# Antibody substitutions against a plant lipid transfer protein-like target

The target is a bifunctional inhibitor/plant lipid transfer protein/seed storage helical domain-containing protein from fabids, or possibly one domain of it.

Target sequence: MGVTCNALQLIACANAITSSNPPSAICCSKLKEQKPCLCQYLKDPNLKKLVSSPNAIKVADTCGSPFPIC

Starting antibody Fv, numbered sequentially along each chain: VH: QVQLQQSGAELARPGASVKLSCKASGYNFTSNWMQWLKQRPGQGLEWIGAIYPRNGETKFTQKFKDKATLTADKSSTTAYMQLSSLASEDSAVYYCARFGFLPGERDYWGQGTTLTVSS VL: QAVVTQESALTTSPGETVTLTCRSSTGAISDSGVANWVQEKPDHLFTGLIGGTSNRLPGVPARFSGSLIGDKAALIITGAQTEDEAIYFCALVVNDVVVFGGGTKLTVL

All structures and binding outcomes here are computed predictions rather than measurements.

## Heavy-chain Glu105→Ile

How does this substitution change affinity for the target?

Result: It probably raises it, and the mutant becomes the current lead. In CDR-H3, glutamate only grazes the target's Ile57, whereas isoleucine rests against it, plausibly because a nonpolar side chain suits that greasy neighbor better than a charge. Heavy-chain Leu102 also reaches target Ser52, while contacts around target Asp61 shift.

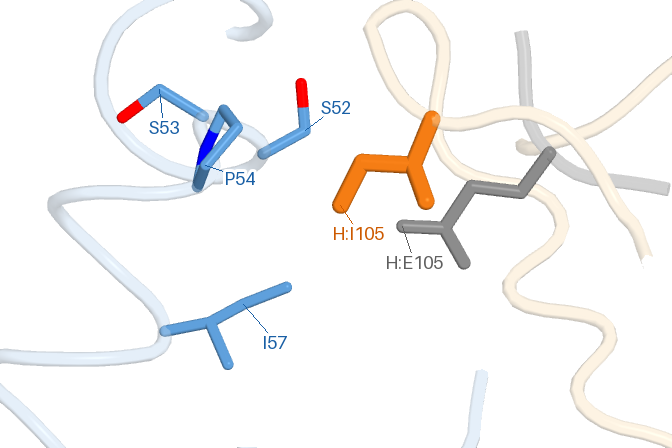
Heavy-chain Glu105→Ile near target Ser52, Pro54 and Ile57, with the old side chain gray, the new one orange and target residues blue. These views use one predicted model apiece and draw its polar contacts as dashes; some don't hold up in repeat predictions, and the text doesn't count them.

## Heavy-chain Glu57→Ser

Does this substitution raise binding?

Result: No, predicted binding falls sharply, and the current lead stays. This CDR-H2 glutamate merely brushes target Pro66, yet with serine the complex cannot be modelled reliably. So faint a contact does not explain the loss.

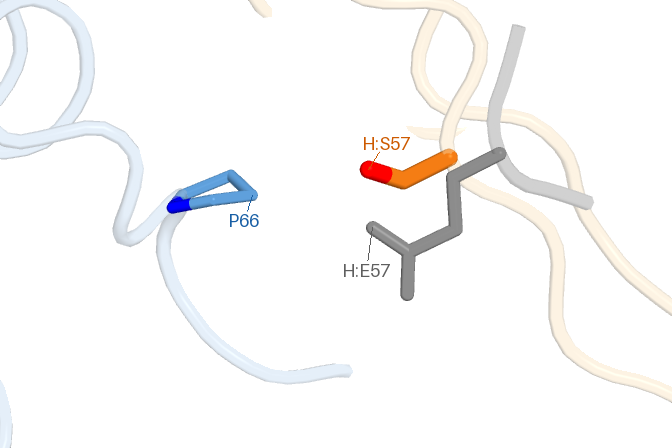
Heavy-chain Glu57→Ser near target Pro66.

## Light-chain Gly52→Phe

Would this substitution compromise the antibody's hold on the target?

Result: Yes, probably severely, so it is dropped. The CDR-L2 glycine lies just within reach of target Leu42 and Lys43, and the phenylalanine mutant has no dependable binding arrangement. There may be no room for a ring here.

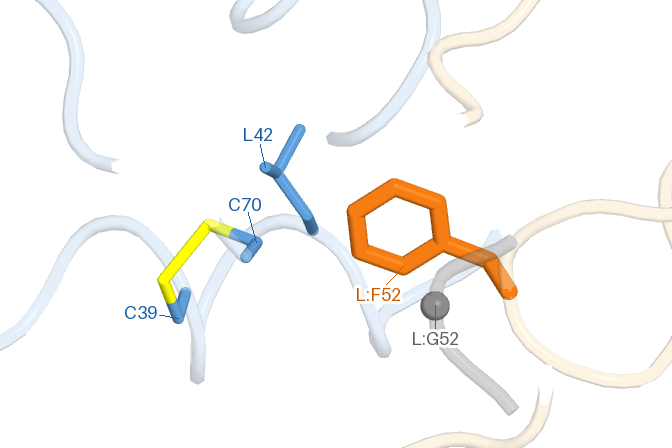
Light-chain Gly52→Phe near target Cys39, Leu42 and Cys70.

## Light-chain Gly33→Gln

For binding, is this mutant an upgrade or a downgrade?

Result: Neither; it is predicted to be a sideways move and is not kept. Both glycine and glutamine hydrogen-bond to target Lys43 through the CDR-L1 backbone, which may be why the added side chain matters little.

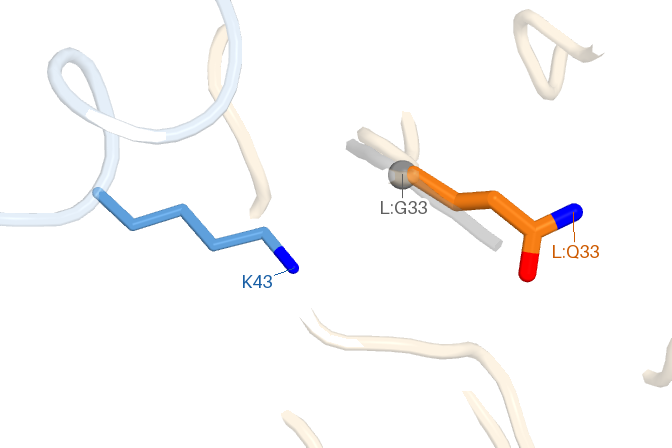
Light-chain Gly33→Gln near target Lys43.

## Heavy-chain Phe101→Tyr

What does this substitution do to affinity?

Result: It probably raises it, and the mutant takes over as the current lead, retaining heavy-chain Ile105. Phenylalanine at this CDR-H3 position has no stable partner in the preceding lead, but tyrosine settles against target Leu42. Its hydroxyl may help orient the ring at a partly polar surface.

Heavy-chain Ser31 regains a hydrogen bond to target Asp61 and light-chain Asp96 meets target Pro68, while heavy-chain Leu102 leaves target Leu42 and Ser52. The benefit may thus involve a wider resettling.

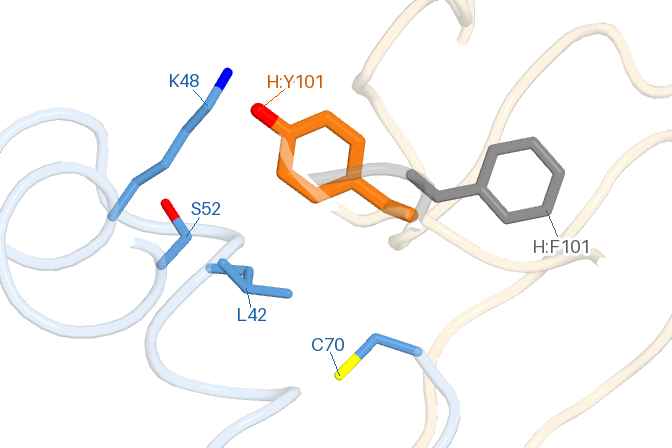
Heavy-chain Phe101→Tyr near target Leu42, Lys48, Ser52 and Cys70.

## Light-chain Asp96→Arg

Does binding improve with this substitution?

Result: No, it is predicted to weaken greatly, and the mutant is set aside. The CDR-L3 aspartate forms a salt bridge with target Lys35, lies against Pro68 and hydrogen-bonds to the Ile69 backbone. Arginine yields no trustworthy model of the complex. A bulky positive group facing lysine is a likely cause.

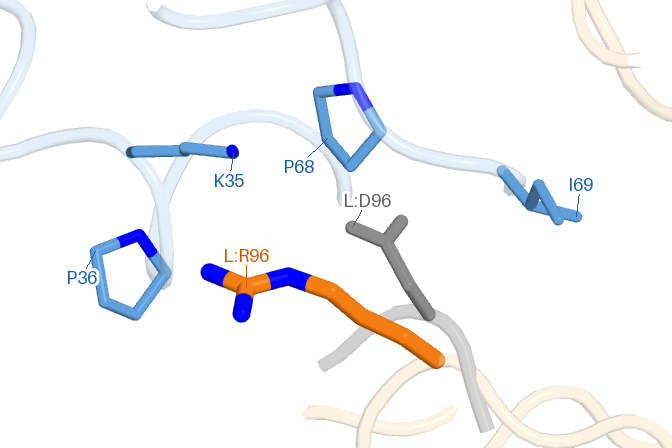
Light-chain Asp96→Arg near target Lys35, Pro68 and Ile69.

## Heavy-chain Pro103→Ser

Is this substitution likely to loosen the antibody's grip?

Result: Yes, the predicted loss is large, and proline stays. Serine preserves proline's contact with target Ser52 and even adds a hydrogen bond to its backbone. Meanwhile, heavy-chain Lys59 replaces heavy-chain Gln35 against target Ile69. Proline's rigidity may shape CDR-H3 in a way that an extra hydrogen bond cannot make up for.

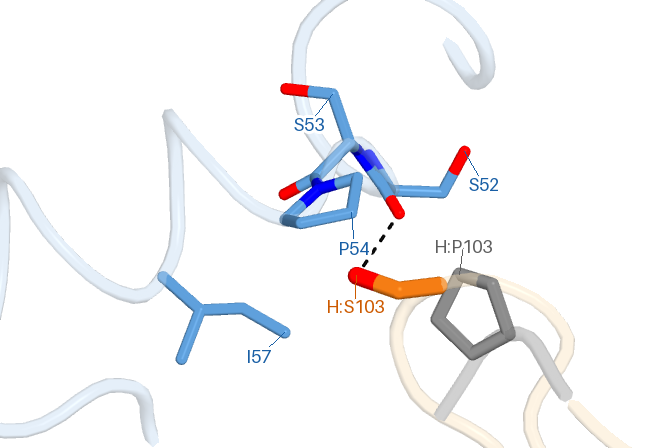
Heavy-chain Pro103→Ser near target Ser52, Pro54 and Ile57.

## Heavy-chain Gln35→Ile

Is this mutant a step up or down for binding?

Result: A large step down in the prediction, so it is not adopted. The CDR-H1 glutamine touches target Ile69, while isoleucine makes no lasting contact. Light-chain Asp96 also loses target Pro68, and gains elsewhere, including heavy-chain Tyr101 against target Cys70, do not compensate. The shorter, branched side chain may lack the necessary reach.

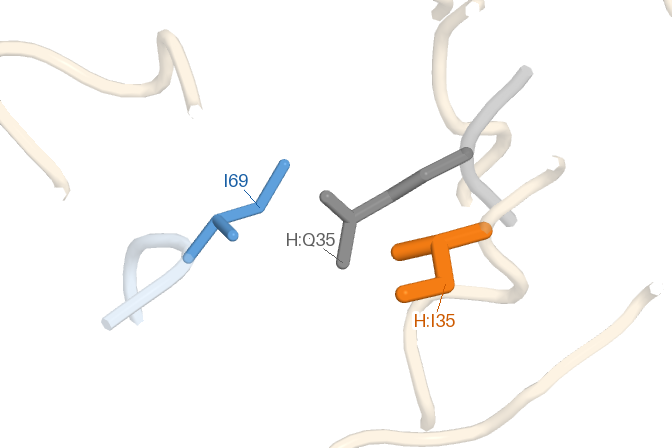
Heavy-chain Gln35→Ile near target Ile69.

## Heavy-chain Leu102→Gly

How does affinity respond to this substitution?

Result: It probably drops, and the current lead stands. Leucine in CDR-H3 nestles against target Ile57 and Phe67, whereas glycine holds on to neither. Heavy-chain Pro103 picks up Ile57 and heavy-chain Tyr101 hydrogen-bonds to target Lys48, but heavy-chain Gln35 loses target Ile69. This position seems to need a side chain long enough to reach the target.

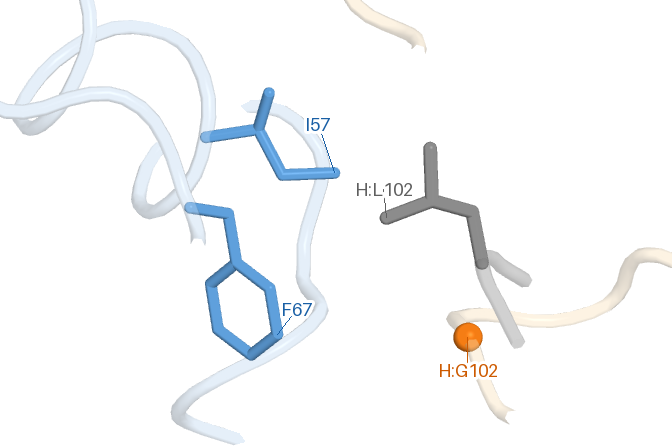
Heavy-chain Leu102→Gly near target Ile57 and Phe67.

## Heavy-chain Phe99→Ser

Does this substitution strengthen binding?

Result: No, it is expected to weaken it and is not kept. The CDR-H3 phenylalanine only skims target Ile69, and serine has no consistent partner. Heavy-chain Ser31 loses its hydrogen bond to target Asp61, and heavy-chain Trp47 replaces heavy-chain Gln35 against Ile69. These shifts suggest that the ring supports the shape of the binding site.

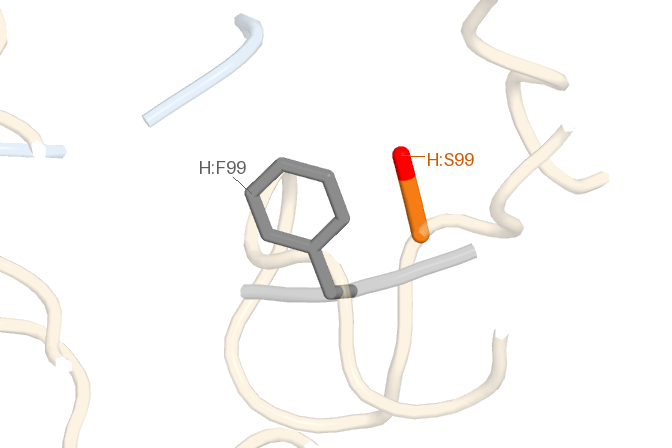
Heavy-chain Phe99→Ser, with the old binder laid onto the new pose and no target residue close enough to draw.

## Heavy-chain Trp33→Phe

Would this substitution weaken the hold on the target?

Result: Probably yes, so tryptophan remains. Both rings at this CDR-H1 position sit against target Pro66 and Ile69, but only tryptophan has a ring NH, and the hydrogen bond to the target's Phe67 backbone disappears with it. That plausibly contributes to the decline, along with the lost bond between heavy-chain Ser31 and target Asp61.

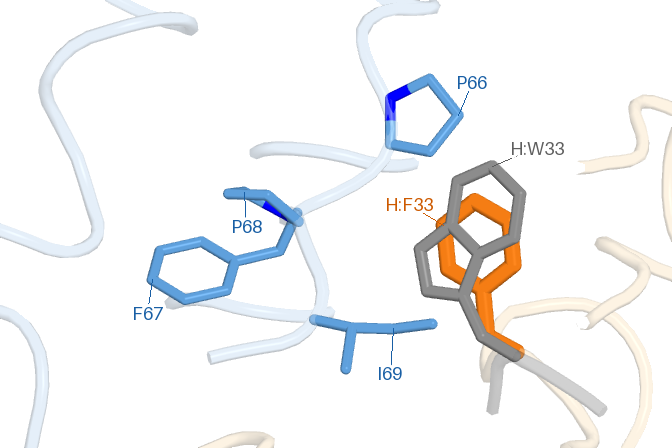
Heavy-chain Trp33→Phe near target Pro66, Phe67 and Ile69.

## Light-chain Val34→Glu

Does this mutant upgrade or downgrade binding?

Result: Neither; predicted binding is about level, and the current lead is unchanged. The CDR-L1 valine fits against target Cys39, Lys43 and Cys70. Glutamate exchanges that packing for a salt bridge to Lys43, while heavy-chain Pro103 gains contact with target Leu42. The gains and losses appear to cancel.

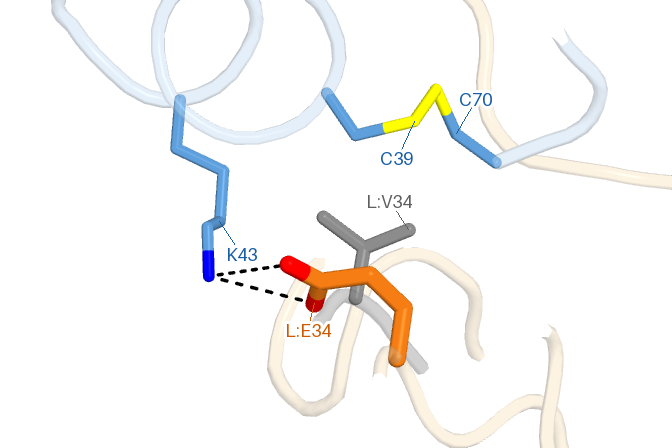
Light-chain Val34→Glu near target Cys39, Lys43 and Cys70.

## Heavy-chain Leu102→Arg

Which way does this substitution move affinity?

Result: Probably upward, and arginine joins heavy-chain Ile105 and Tyr101 in the current lead. It gives up leucine's contact with target Phe67 but keeps Ile57, and Tyr101 now touches target Cys70. Unlike glycine, arginine offers a long hydrocarbon stem, which may stand in for leucine. No salt bridge appears, so the contacts only partly explain the gain.

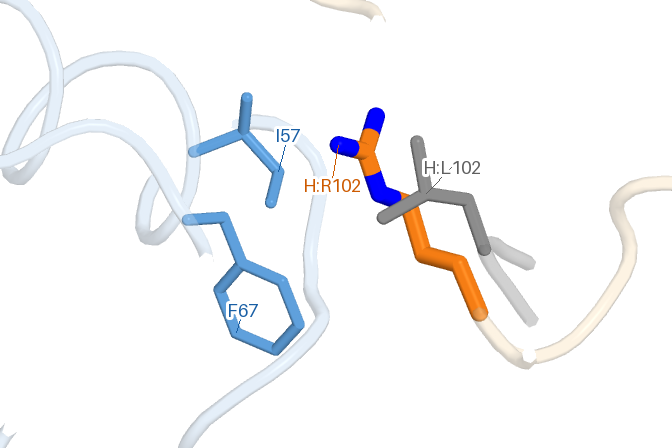
Heavy-chain Leu102→Arg near target Ile57 and Phe67.

## Heavy-chain Ser31→Val

Does this substitution increase binding?

Result: No, predicted binding drops steeply, and serine is retained. The CDR-H1 serine hydrogen-bonds to target Asp61, which valine scarcely reaches. Methyl groups are probably a poor substitute for a hydroxyl beside a carboxylate, even though heavy-chain Arg102 gains contact with target Phe67.

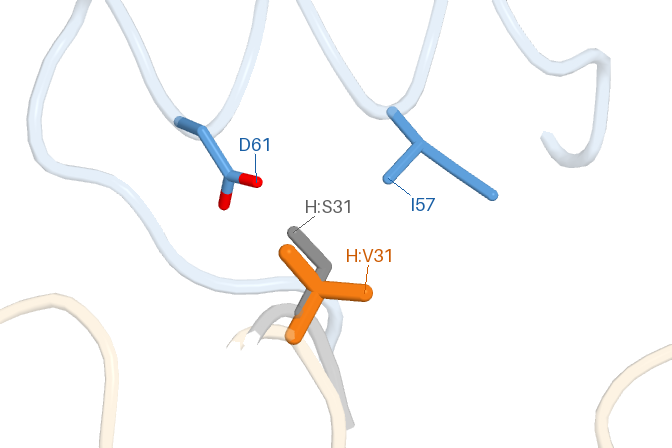
Heavy-chain Ser31→Val near target Ile57 and Asp61.

## Heavy-chain Tyr52→Phe

Is the antibody's hold likely to suffer from this substitution?

Result: Yes, heavily in the prediction, and the mutant is discarded. The CDR-H2 tyrosine hydrogen-bonds to target Asp61 and leans on both Asp61 and Pro66. Phenylalanine keeps only Pro66, heavy-chain Arg54 loses its packing against Asp61, and CDR-H3 contacts rearrange. Since only the hydroxyl is removed, its bond to Asp61 looks important.

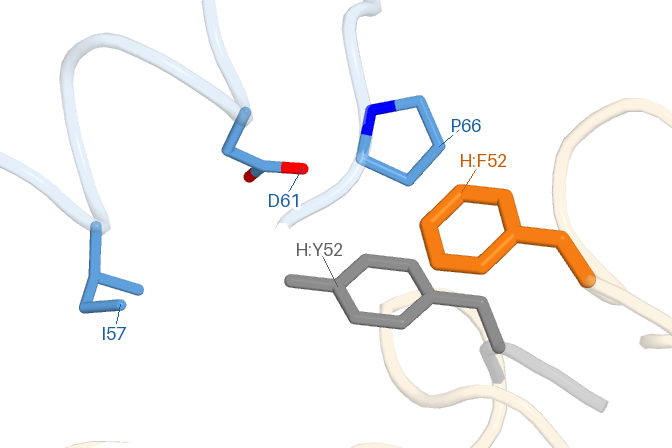
Heavy-chain Tyr52→Phe near target Ile57, Asp61 and Pro66.

## Heavy-chain Tyr52→Ala

For binding, is this mutant a gain or a loss?

Result: A large predicted loss, so the current lead stays. Like phenylalanine, alanine keeps target Pro66 but loses Asp61. New links from heavy-chain Asn55 to the target's Gly64 backbone and from heavy-chain Glu57 to target Lys35 do not make up the difference. The missing hydroxyl is again the likely common cause.

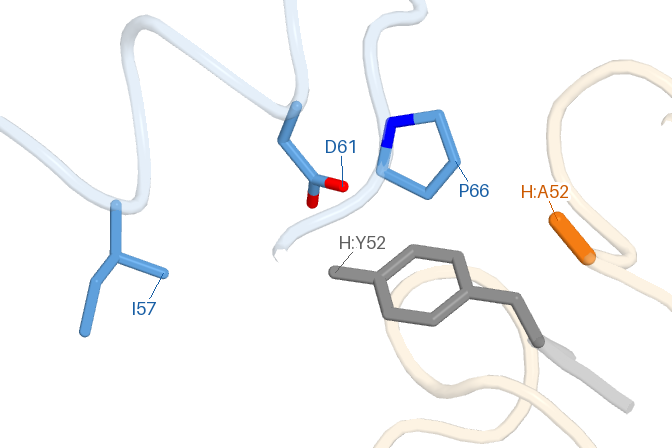
Heavy-chain Tyr52→Ala near target Ile57, Asp61 and Pro66.

## The best design

Heavy-chain Phe101→Tyr/Leu102→Arg/Glu105→Ile, with every substitution in CDR-H3, is the best design overall. It is predicted to bind far better than the starting antibody, and its interface is modelled with confidence.

Final sequence: VH: QVQLQQSGAELARPGASVKLSCKASGYNFTSNWMQWLKQRPGQGLEWIGAIYPRNGETKFTQKFKDKATLTADKSSTTAYMQLSSLASEDSAVYYCARFGYRPGIRDYWGQGTTLTVSS VL: QAVVTQESALTTSPGETVTLTCRSSTGAISDSGVANWVQEKPDHLFTGLIGGTSNRLPGVPARFSGSLIGDKAALIITGAQTEDEAIYFCALVVNDVVVFGGGTKLTVL

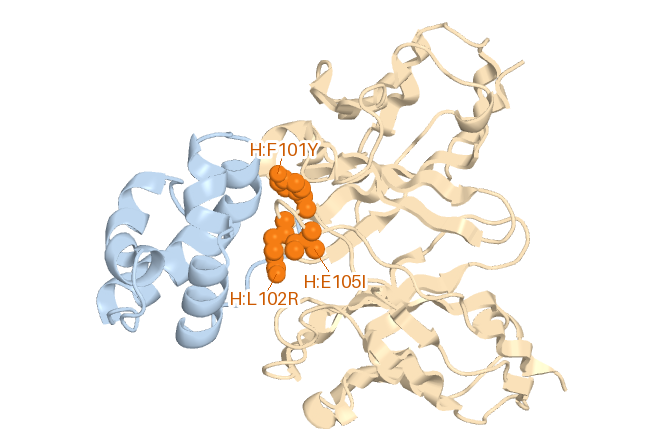
The final complex, with the target pale blue, the antibody pale orange and side chains that differ from the start as orange spheres.

## What this target wants from a binder

At the target's helical Asp61, the predictions favor polar partners: hydroxyls from heavy-chain Ser31 and Tyr52, alongside a salt bridge from heavy-chain Arg54.

Along the target's terminal loop, Pro66 to Cys70, they favor close packing combined with hydrogen bonds to the backbone. Heavy-chain Trp33 and light-chain Asp96 supply both. Heavy-chain Gln35 and light-chain Val93 flank Ile69, and light-chain Asn36 and Gly52 bond to the Cys70 backbone.

Across target Leu42, Lys48, Ser52 and Ile57, they favor a CDR-H3 with tyrosine at 101, a long side chain at 102 (arginine does best of those tried), proline at 103 and isoleucine over glutamate at 105. In the final model, Tyr101 spans Leu42 and Cys70 and hydrogen-bonds to Lys48. Light-chain positions 33 and 34 tolerate the polar replacements tried, without predicted benefit.

The predictions argue against removing the hydroxyls facing Asp61 or the ring NH of heavy-chain Trp33, putting a bulky ring at light-chain 52, or reversing the charge at light-chain 96. They also disfavor shrinking heavy-chain Glu57 or Phe99 to serine, however little these residues touch the target.